The target was a protein from an ABC-type polar-amino-acid transporter, possibly a single domain of it.

Target sequence: MPNTLMVEAHQVWKSFGRLEVLKGIDLAVPAGSVTCIIGPSGSGKSTLLRCVNHLEKITAGRLYVDGELIGYREKDGKLYEISEKEAARQRTDIGMVFQSFNLFPHRTVLENIMEAPIQVKGVSAEAARTRAMDLLEQVGLAHKAEAFPAQLSGGQQQRVAIARAVAMEPKLMLFDEPTSALDPELVGEVLNVMKSLAAEGMTMLVVTHEIGFAREVADEVVFMDRGTIIESGSPAQILDNPQHERTQAFLSTLLT

Starting 63-residue minibinder: RVTIADYEEALDTYDRLYERLIELTKLRKESPSPEVEREYQEVIEQLKEQEKFIEEIERELLQ

Modelled complex:
Amino acid sequence: MPNTLMVEAHQVWKSFGRLEVLKGIDLAVPAGSVTCIIGPSGSGKSTLLRCVNHLEKITAGRLYVDGELIGYREKDGKLYEISEKEAARQRTDIGMVFQSFNLFPHRTVLENIMEAPIQVKGVSAEAARTRAMDLLEQVGLAHKAEAFPAQLSGGQQQRVAIARAVAMEPKLMLFDEPTSALDPELVGEVLNVMKSLAAEGMTMLVVTHEIGFAREVADEVVFMDRGTIIESGSPAQILDNPQHERTQAFLSTLLT
Amino acid sequence: RVTIADYEEALDTYDRLYERLIELTKLRKESPSPEVEREYQEVIEQLKEQEKFIEEIERELLQ
């Protein structure tokens, strides 16, 4: 079945106790497209990403990835939470890259990339190794295959984290502030890997402050503020001709 | 040690600075002056500082 939308959020709410973080989010991400989410801290951007991967449980609404309802099963108009085993299966189709690198410090670069394909998909060690080396070549780190994470710069660790996620052949990649903890001189190498994924047709949902990246590769830019989507559109519409005062003010903070 | 009330207070502070930035953005276009420009830059710096503070609270409270 063809699916033109990879991600659909229908009136998604998320609360932590009395704190409402997401307040009725509607979002559509076409397959093969890149959507960038921008906005100030506290806007709910990262929470939304984590809800898409069911790392945070929504309070209301519905989320779909490739037409599959995330985290719940519908029966007679009611939603029932799926088991953790089924949630883990749903996550195998979604790659996620966090601000922190989350590499296994006791494993080599190569082993970090090979682990999930072997353990989750049952790929042979030889096939997993070949794939991991190909990915390391693509991210420019084949020469670091036997290094440990502590021997890498932050930019190198993040490129390994991207390779690790791609090794599972996900339908969708989520990036949660992937460069914001990096020294400025290291940001470009991570962004270049992300641009290459986009050029290959990877569906991507990216929370970022990197306006240049959004301008160059995004098909849609979404501005979030205070738990809602304020406006969305092409990079030219949002970044060059924002209509809402809150969007205009936010972009001003990035032009120092 | 960090509470939801602390987070809400931090967001309120950020929102007040943000609303001031919106006012200054209009003033920069309509009535530019060295004083408007100086206050604009001060508010930008205050917003950057407050954003880091909010991110620290979020790491403690929401992650």

The target's site ran from a patch around Phe16, Arg18 and Leu19, across the Pro40–Gly42 loop and Arg226, to a helix bearing Glu245 through Thr253. Two binder helices lay against it. Every complex described here was modelled, and every outcome was predicted from those models rather than measured. Each variant was built on the baseline, the best design so far, and its edits were kept only if the prediction improved.

## Variant 1: positions 8 and 19

With glutamate 8 to aspartate and glutamate 19 to leucine, predicted affinity roughly equalled the baseline's. Position 8 lost its salt bridge to target Arg18, position 19 lost those to target Arg226 and Arg246, and binder Asp15 also parted from Arg226. Such ion pairs may contribute little when exposed, because water competes for both partners.

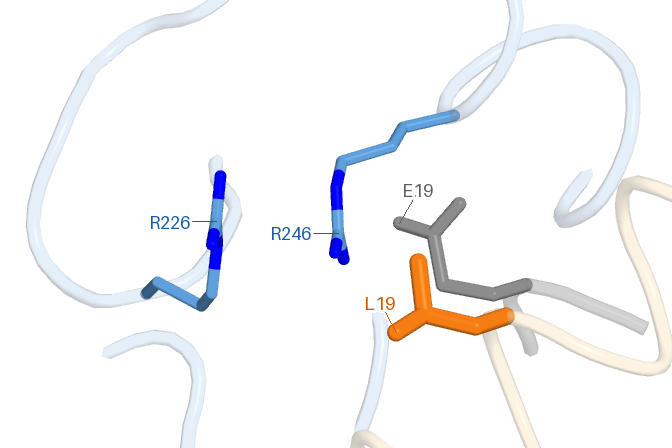
Glutamate 19 to leucine beside target Arg226 and Arg246, with the old side chain gray, the new one orange and target residues blue. Only one of the repeated predictions is pictured each time, with dashes for its possible hydrogen bonds; a bond that most other predictions lack is treated as absent in the text.

## Variant 2: positions 7 and 26

As for tyrosine 7 to methionine with lysine 26 to alanine, predicted binding ended up far worse. Tyr7 had rested against target Leu19, and Lys26 had paired with target Glu245. The binder could no longer be placed reliably, perhaps because both ends of its first helix were loosened together.

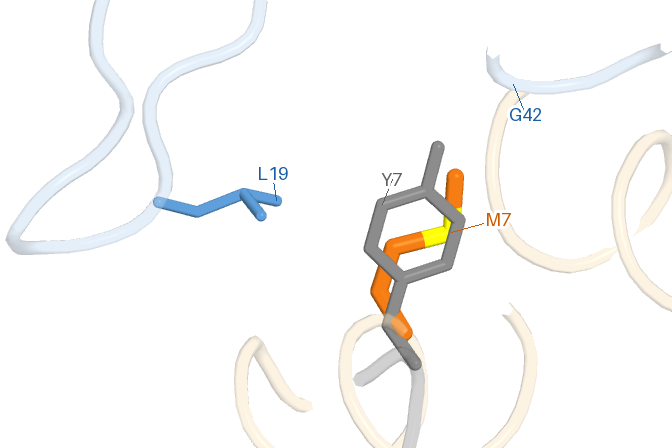
Tyrosine 7 to methionine, with target Leu19 and Gly42.

## Variant 3: position 4

Once isoleucine 4 was changed to tryptophan, the predicted interaction was essentially preserved. The larger side chain stayed against target Leu19 and exchanged target Arg18 for Phe16, apparently an even trade.

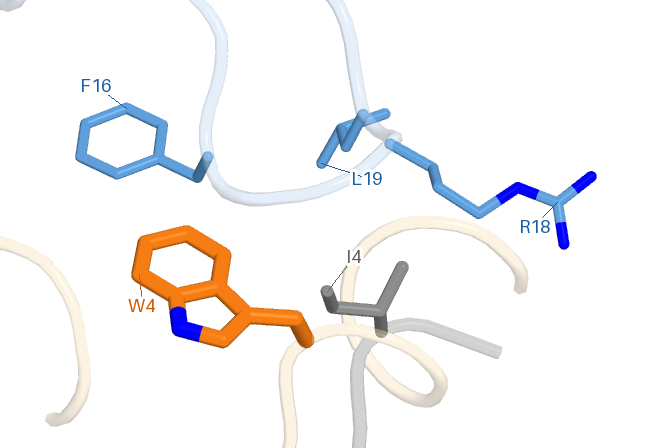
Isoleucine 4 to tryptophan, with target Phe16, Arg18 and Leu19.

## Variant 4: position 8

Glutamate 8 to leucine made predicted binding weaker. The salt bridge to target Arg18 gave way to a glancing touch on target Leu19. Aspartate had lost the same bridge without penalty in the first variant, so negative charge nearby may have sufficed, although that variant's second edit clouded the comparison.

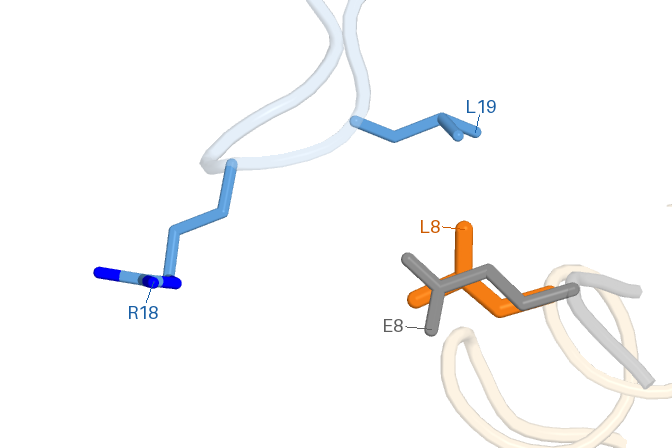
Glutamate 8 to leucine, with target Arg18 and Leu19.

## Variant 5: positions 44 and 54

Isoleucine 44 to glutamine with isoleucine 54 to threonine was predicted to leave the binder about as able to bind. Gln44 gave up packing against target Thr253 and only grazed Ser252 and Thr256, while binder Thr54 still met target Ser41. These hydroxyl-bearing surfaces seemed to tolerate polar partners.

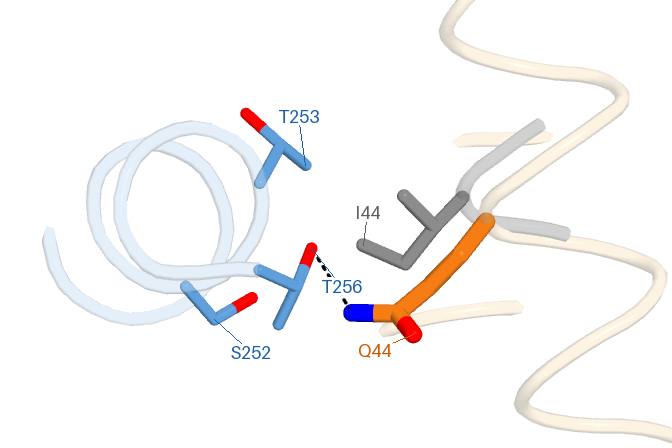
Isoleucine 44 to glutamine, with target Ser252, Thr253 and Thr256.

## Variant 6: position 4

The isoleucine 4 to glutamate variant was computed to be about as good a binder as the baseline. Glu4 kept the packing against target Arg18 and Leu19 and added a salt bridge to that arginine. Binder Tyr18, however, lost its hydrogen bonds to the target backbone, possibly cancelling any gain.

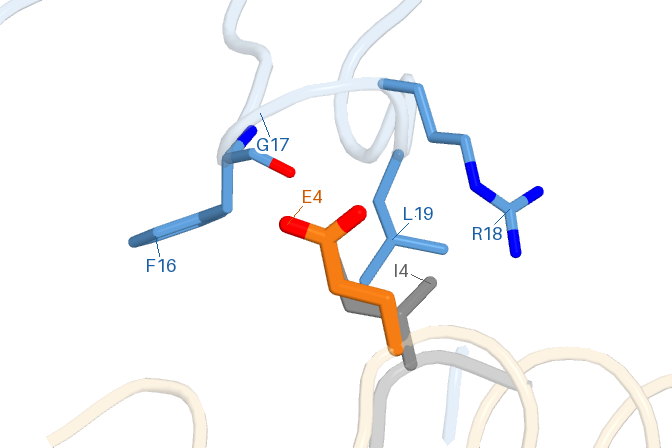
Isoleucine 4 to glutamate, with target Phe16 through Leu19.

## Variant 7: position 51

The predicted affinity conferred by glutamate 51 to leucine trailed far behind the baseline's. Glu51 had touched and hydrogen-bonded to target Ser41, and with leucine no dependable binding arrangement emerged. A hydrocarbon side chain cannot accept hydrogen bonds, which suggested that the loop needed a polar partner here.

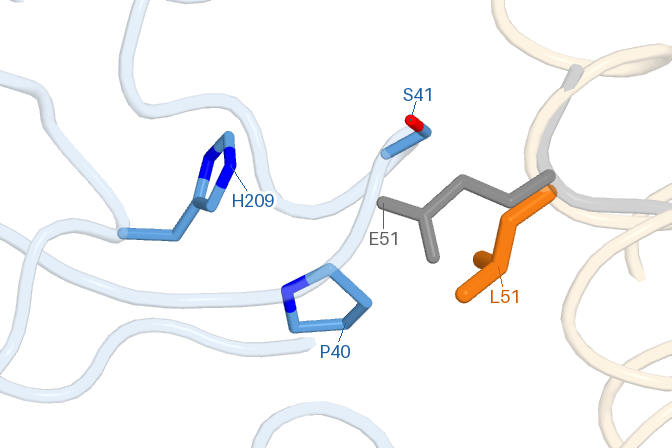
Glutamate 51 to leucine, with target Pro40, Ser41 and His209.

## Variant 8: positions 18 and 54

With tyrosine 18 to arginine and isoleucine 54 to valine, predicted binding ended up better, and both edits entered the baseline. Tyr18 had lain against target Arg246, Ala249 and Phe250, bonding to the backbone there. The arginine instead met target Pro40 and formed a salt bridge with Asp225, while binder Asp15, Glu19 and Ile22 lost contact with target Arg246. Val54 remained against target Ser41. The new charge pair was a plausible cause, but neither edit was tested alone.

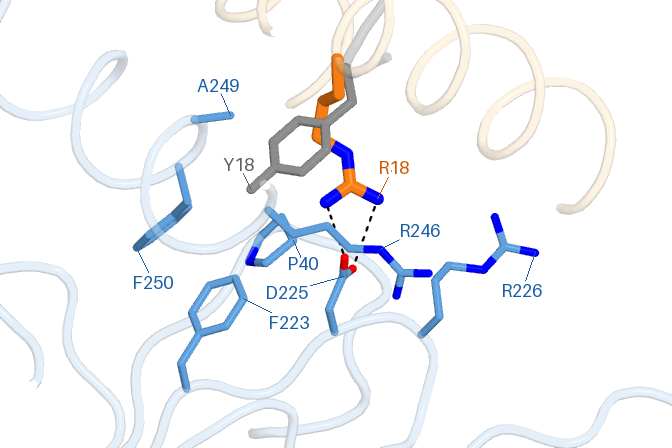
Tyrosine 18 to arginine, with target residues including Pro40, Asp225, Arg246 and Phe250.

## Variant 9: positions 48 and 62

After lysine 48 to arginine and leucine 62 to phenylalanine, the predicted interaction stayed much as in the baseline. Lys48 had skimmed target Thr253 and Thr256, and Arg48 skimmed only the latter. Phe62 sat against target Phe16 as leucine had, so neither edit found a new partner.

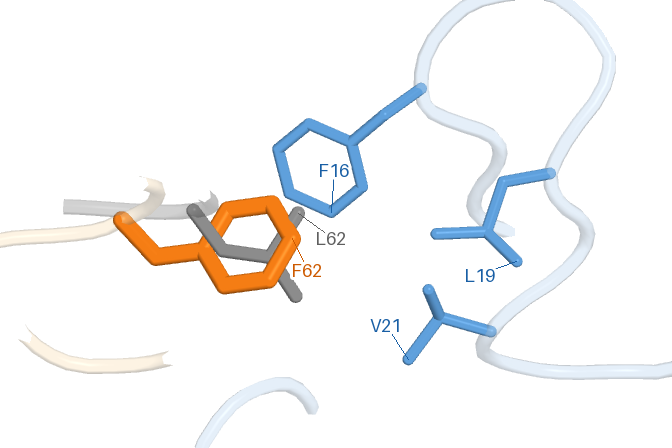
Leucine 62 to phenylalanine, with target Phe16, Leu19 and Val21.

## Variant 10: position 48

Lysine 48 to arginine alone made predicted binding far stronger and was carried forward. Arginine, whose guanidinium group reaches farther than lysine's amine, now hydrogen-bonded to the backbone of target Thr253. Binder Leu11 and Asp12 also engaged target Arg226, although Glu51 and Glu55 lost hydrogen bonds to the side chain of target Ser41. By inference, Phe62 had masked this benefit in the preceding variant, for reasons its contacts did not reveal.

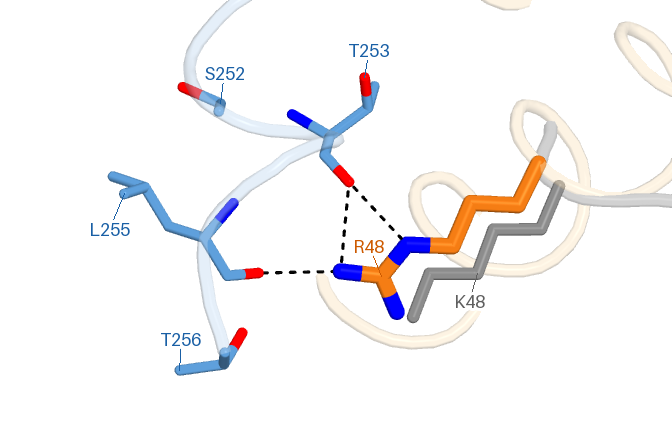
Lysine 48 to arginine, with target Ser252, Thr253, Leu255 and Thr256.

## Variant 11: positions 4 and 58

Isoleucine 4 to leucine with glutamate 58 to arginine was expected to leave the binder far less able to bind. Local contacts did not explain this: position 4 still met target Arg18 and Leu19, and position 58 still brushed target Gly42. Elsewhere, binder Glu51 lost a backbone hydrogen bond to target Ser41, while Glu55 gained a bond to that serine. Given the earlier tolerance at position 4, the charge reversal was the likelier cause.

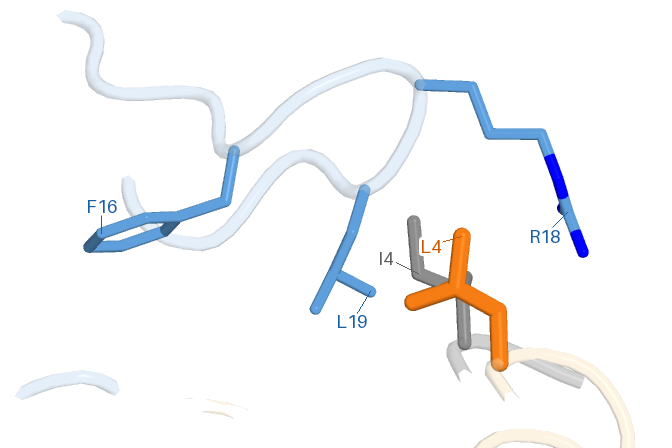
Isoleucine 4 to leucine, with target Phe16, Arg18 and Leu19.

## Variant 12: positions 51 and 55

The variant combining glutamate 51 to aspartate and glutamate 55 to histidine was predicted to be a better binder, and became the baseline. The shorter Asp51 left target Pro40 but kept the backbone-mediated bonds with Ser41 and added one to its side chain. His55 only brushed target Ser41 and Gln99, yet removed a negative charge from near target Glu177. Better hydrogen bonding, relieved repulsion or both could have been responsible.

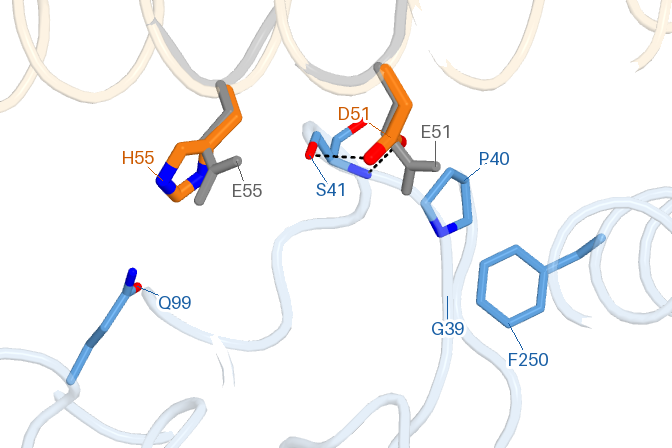
Glutamate 51 to aspartate and glutamate 55 to histidine, with target residues including Pro40, Ser41 and Gln99.

## Variant 13: positions 7 and 18

With tyrosine 7 to phenylalanine and arginine 18 to methionine, computed affinity about matched the baseline's. Phe7 kept target Leu19 and added Gly42. Met18 gave up the bridge to target Asp225, but escaped the like charge of Arg246 and extended its packing to Phe250. Binder Leu11, Asp12 and Asp15 left target Arg226, with Asp15 turning to Arg246. Gains and losses seemingly balanced.

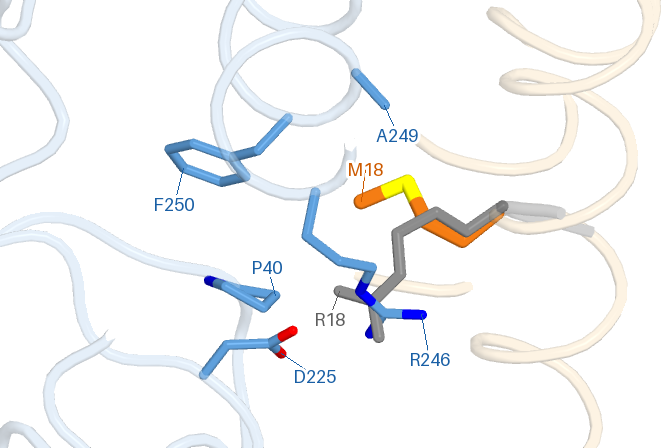
Arginine 18 to methionine, with target Pro40, Asp225, Arg246, Ala249 and Phe250.

## Variant 14: positions 11 and 22

As for leucine 11 to glycine with isoleucine 22 to glutamine, modelled binding ended up far worse. The original residues had leaned on target Arg226 and Glu245 respectively, and without them the binder's placement became uncertain. Lost nonpolar packing and glycine's tendency to destabilize helices were both possible causes.

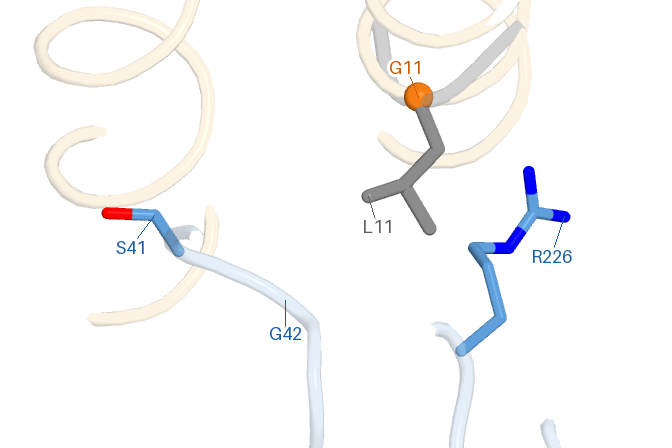
Leucine 11 to glycine, overlaid on the baseline's pose, with target Ser41, Gly42 and Arg226.

## Variant 15: positions 11 and 48

Once leucine 11 to tyrosine and arginine 48 to tyrosine were introduced, the predicted interaction was undermined. Tyr11 kept target Arg226, reached Gly42 and hydrogen-bonded to Asp225. Tyr48 found no lasting contact, whereas arginine had bonded to target Thr256 and the backbone of Thr253 and Leu255. That loss probably outweighed the new contacts.

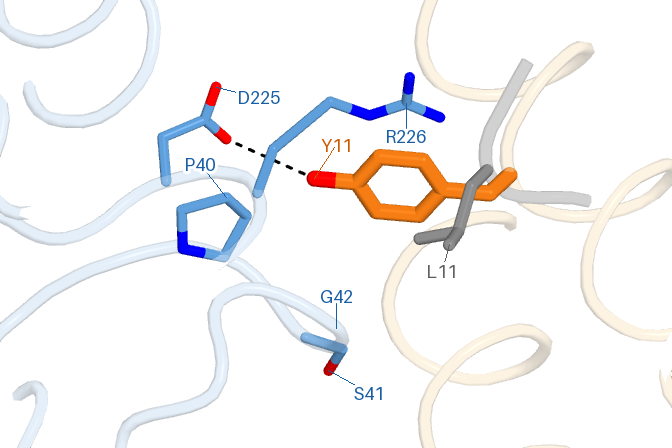
Leucine 11 to tyrosine, with target residues including Gly42, Asp225 and Arg226.

## Variant 16: positions 26 and 51

Lysine 26 to tryptophan with aspartate 51 to glutamate made predicted binding far weaker. Trp26 lost the salt bridge to target Glu245 and found no stable replacement. Glu51 still bonded to target Ser41, though no longer through its own backbone. Since glutamate had served in earlier baselines, losing the lysine may have mattered more.

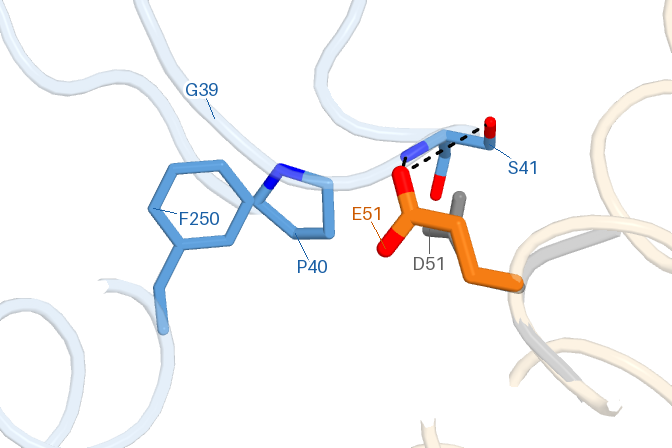
Aspartate 51 to glutamate, with target Gly39, Pro40, Ser41 and Phe250.

## What the predictions favored

The best design was variant 12, predicted to bind far better than the start through a confidently modelled interface. Its accumulated edits gave it Arg18, Arg48, Asp51, Val54 and His55.

Final sequence: RVTIADYEEALDTYDRLRERLIELTKLRKESPSPEVEREYQEVIEQLREQDKFVHEIERELLQ

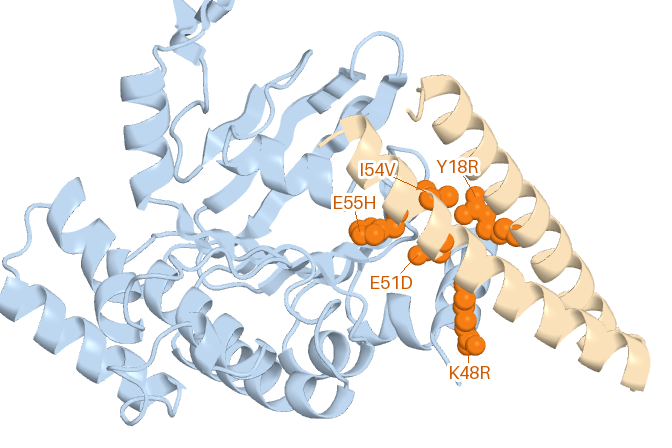
The final complex, with the target pale blue, the binder pale orange and side chains that differ from the start as orange spheres.

On the binder's second helix, the predictions most clearly favored arginine at 48, donating hydrogen bonds to the target backbone around Thr253. They also favored a carboxylate at 51 facing target Ser41, best as aspartate accompanied by histidine at 55. On the first helix, they favored an acid at 8 near target Arg18. Paired edits more tentatively supported an aromatic ring at 7, nonpolar packing at 11 and 22, and lysine at 26 opposite target Glu245. Position 18 accommodated arginine or, alongside Phe7, methionine, while 4, 44 and 54 appeared tolerant.

The predictions argued against leucine at 8 or 51 and phenylalanine at 62 alongside Arg48. With less certainty, they also disfavored glycine at 11, tyrosine at 48, arginine at 58 and removal of the positive charge at 26.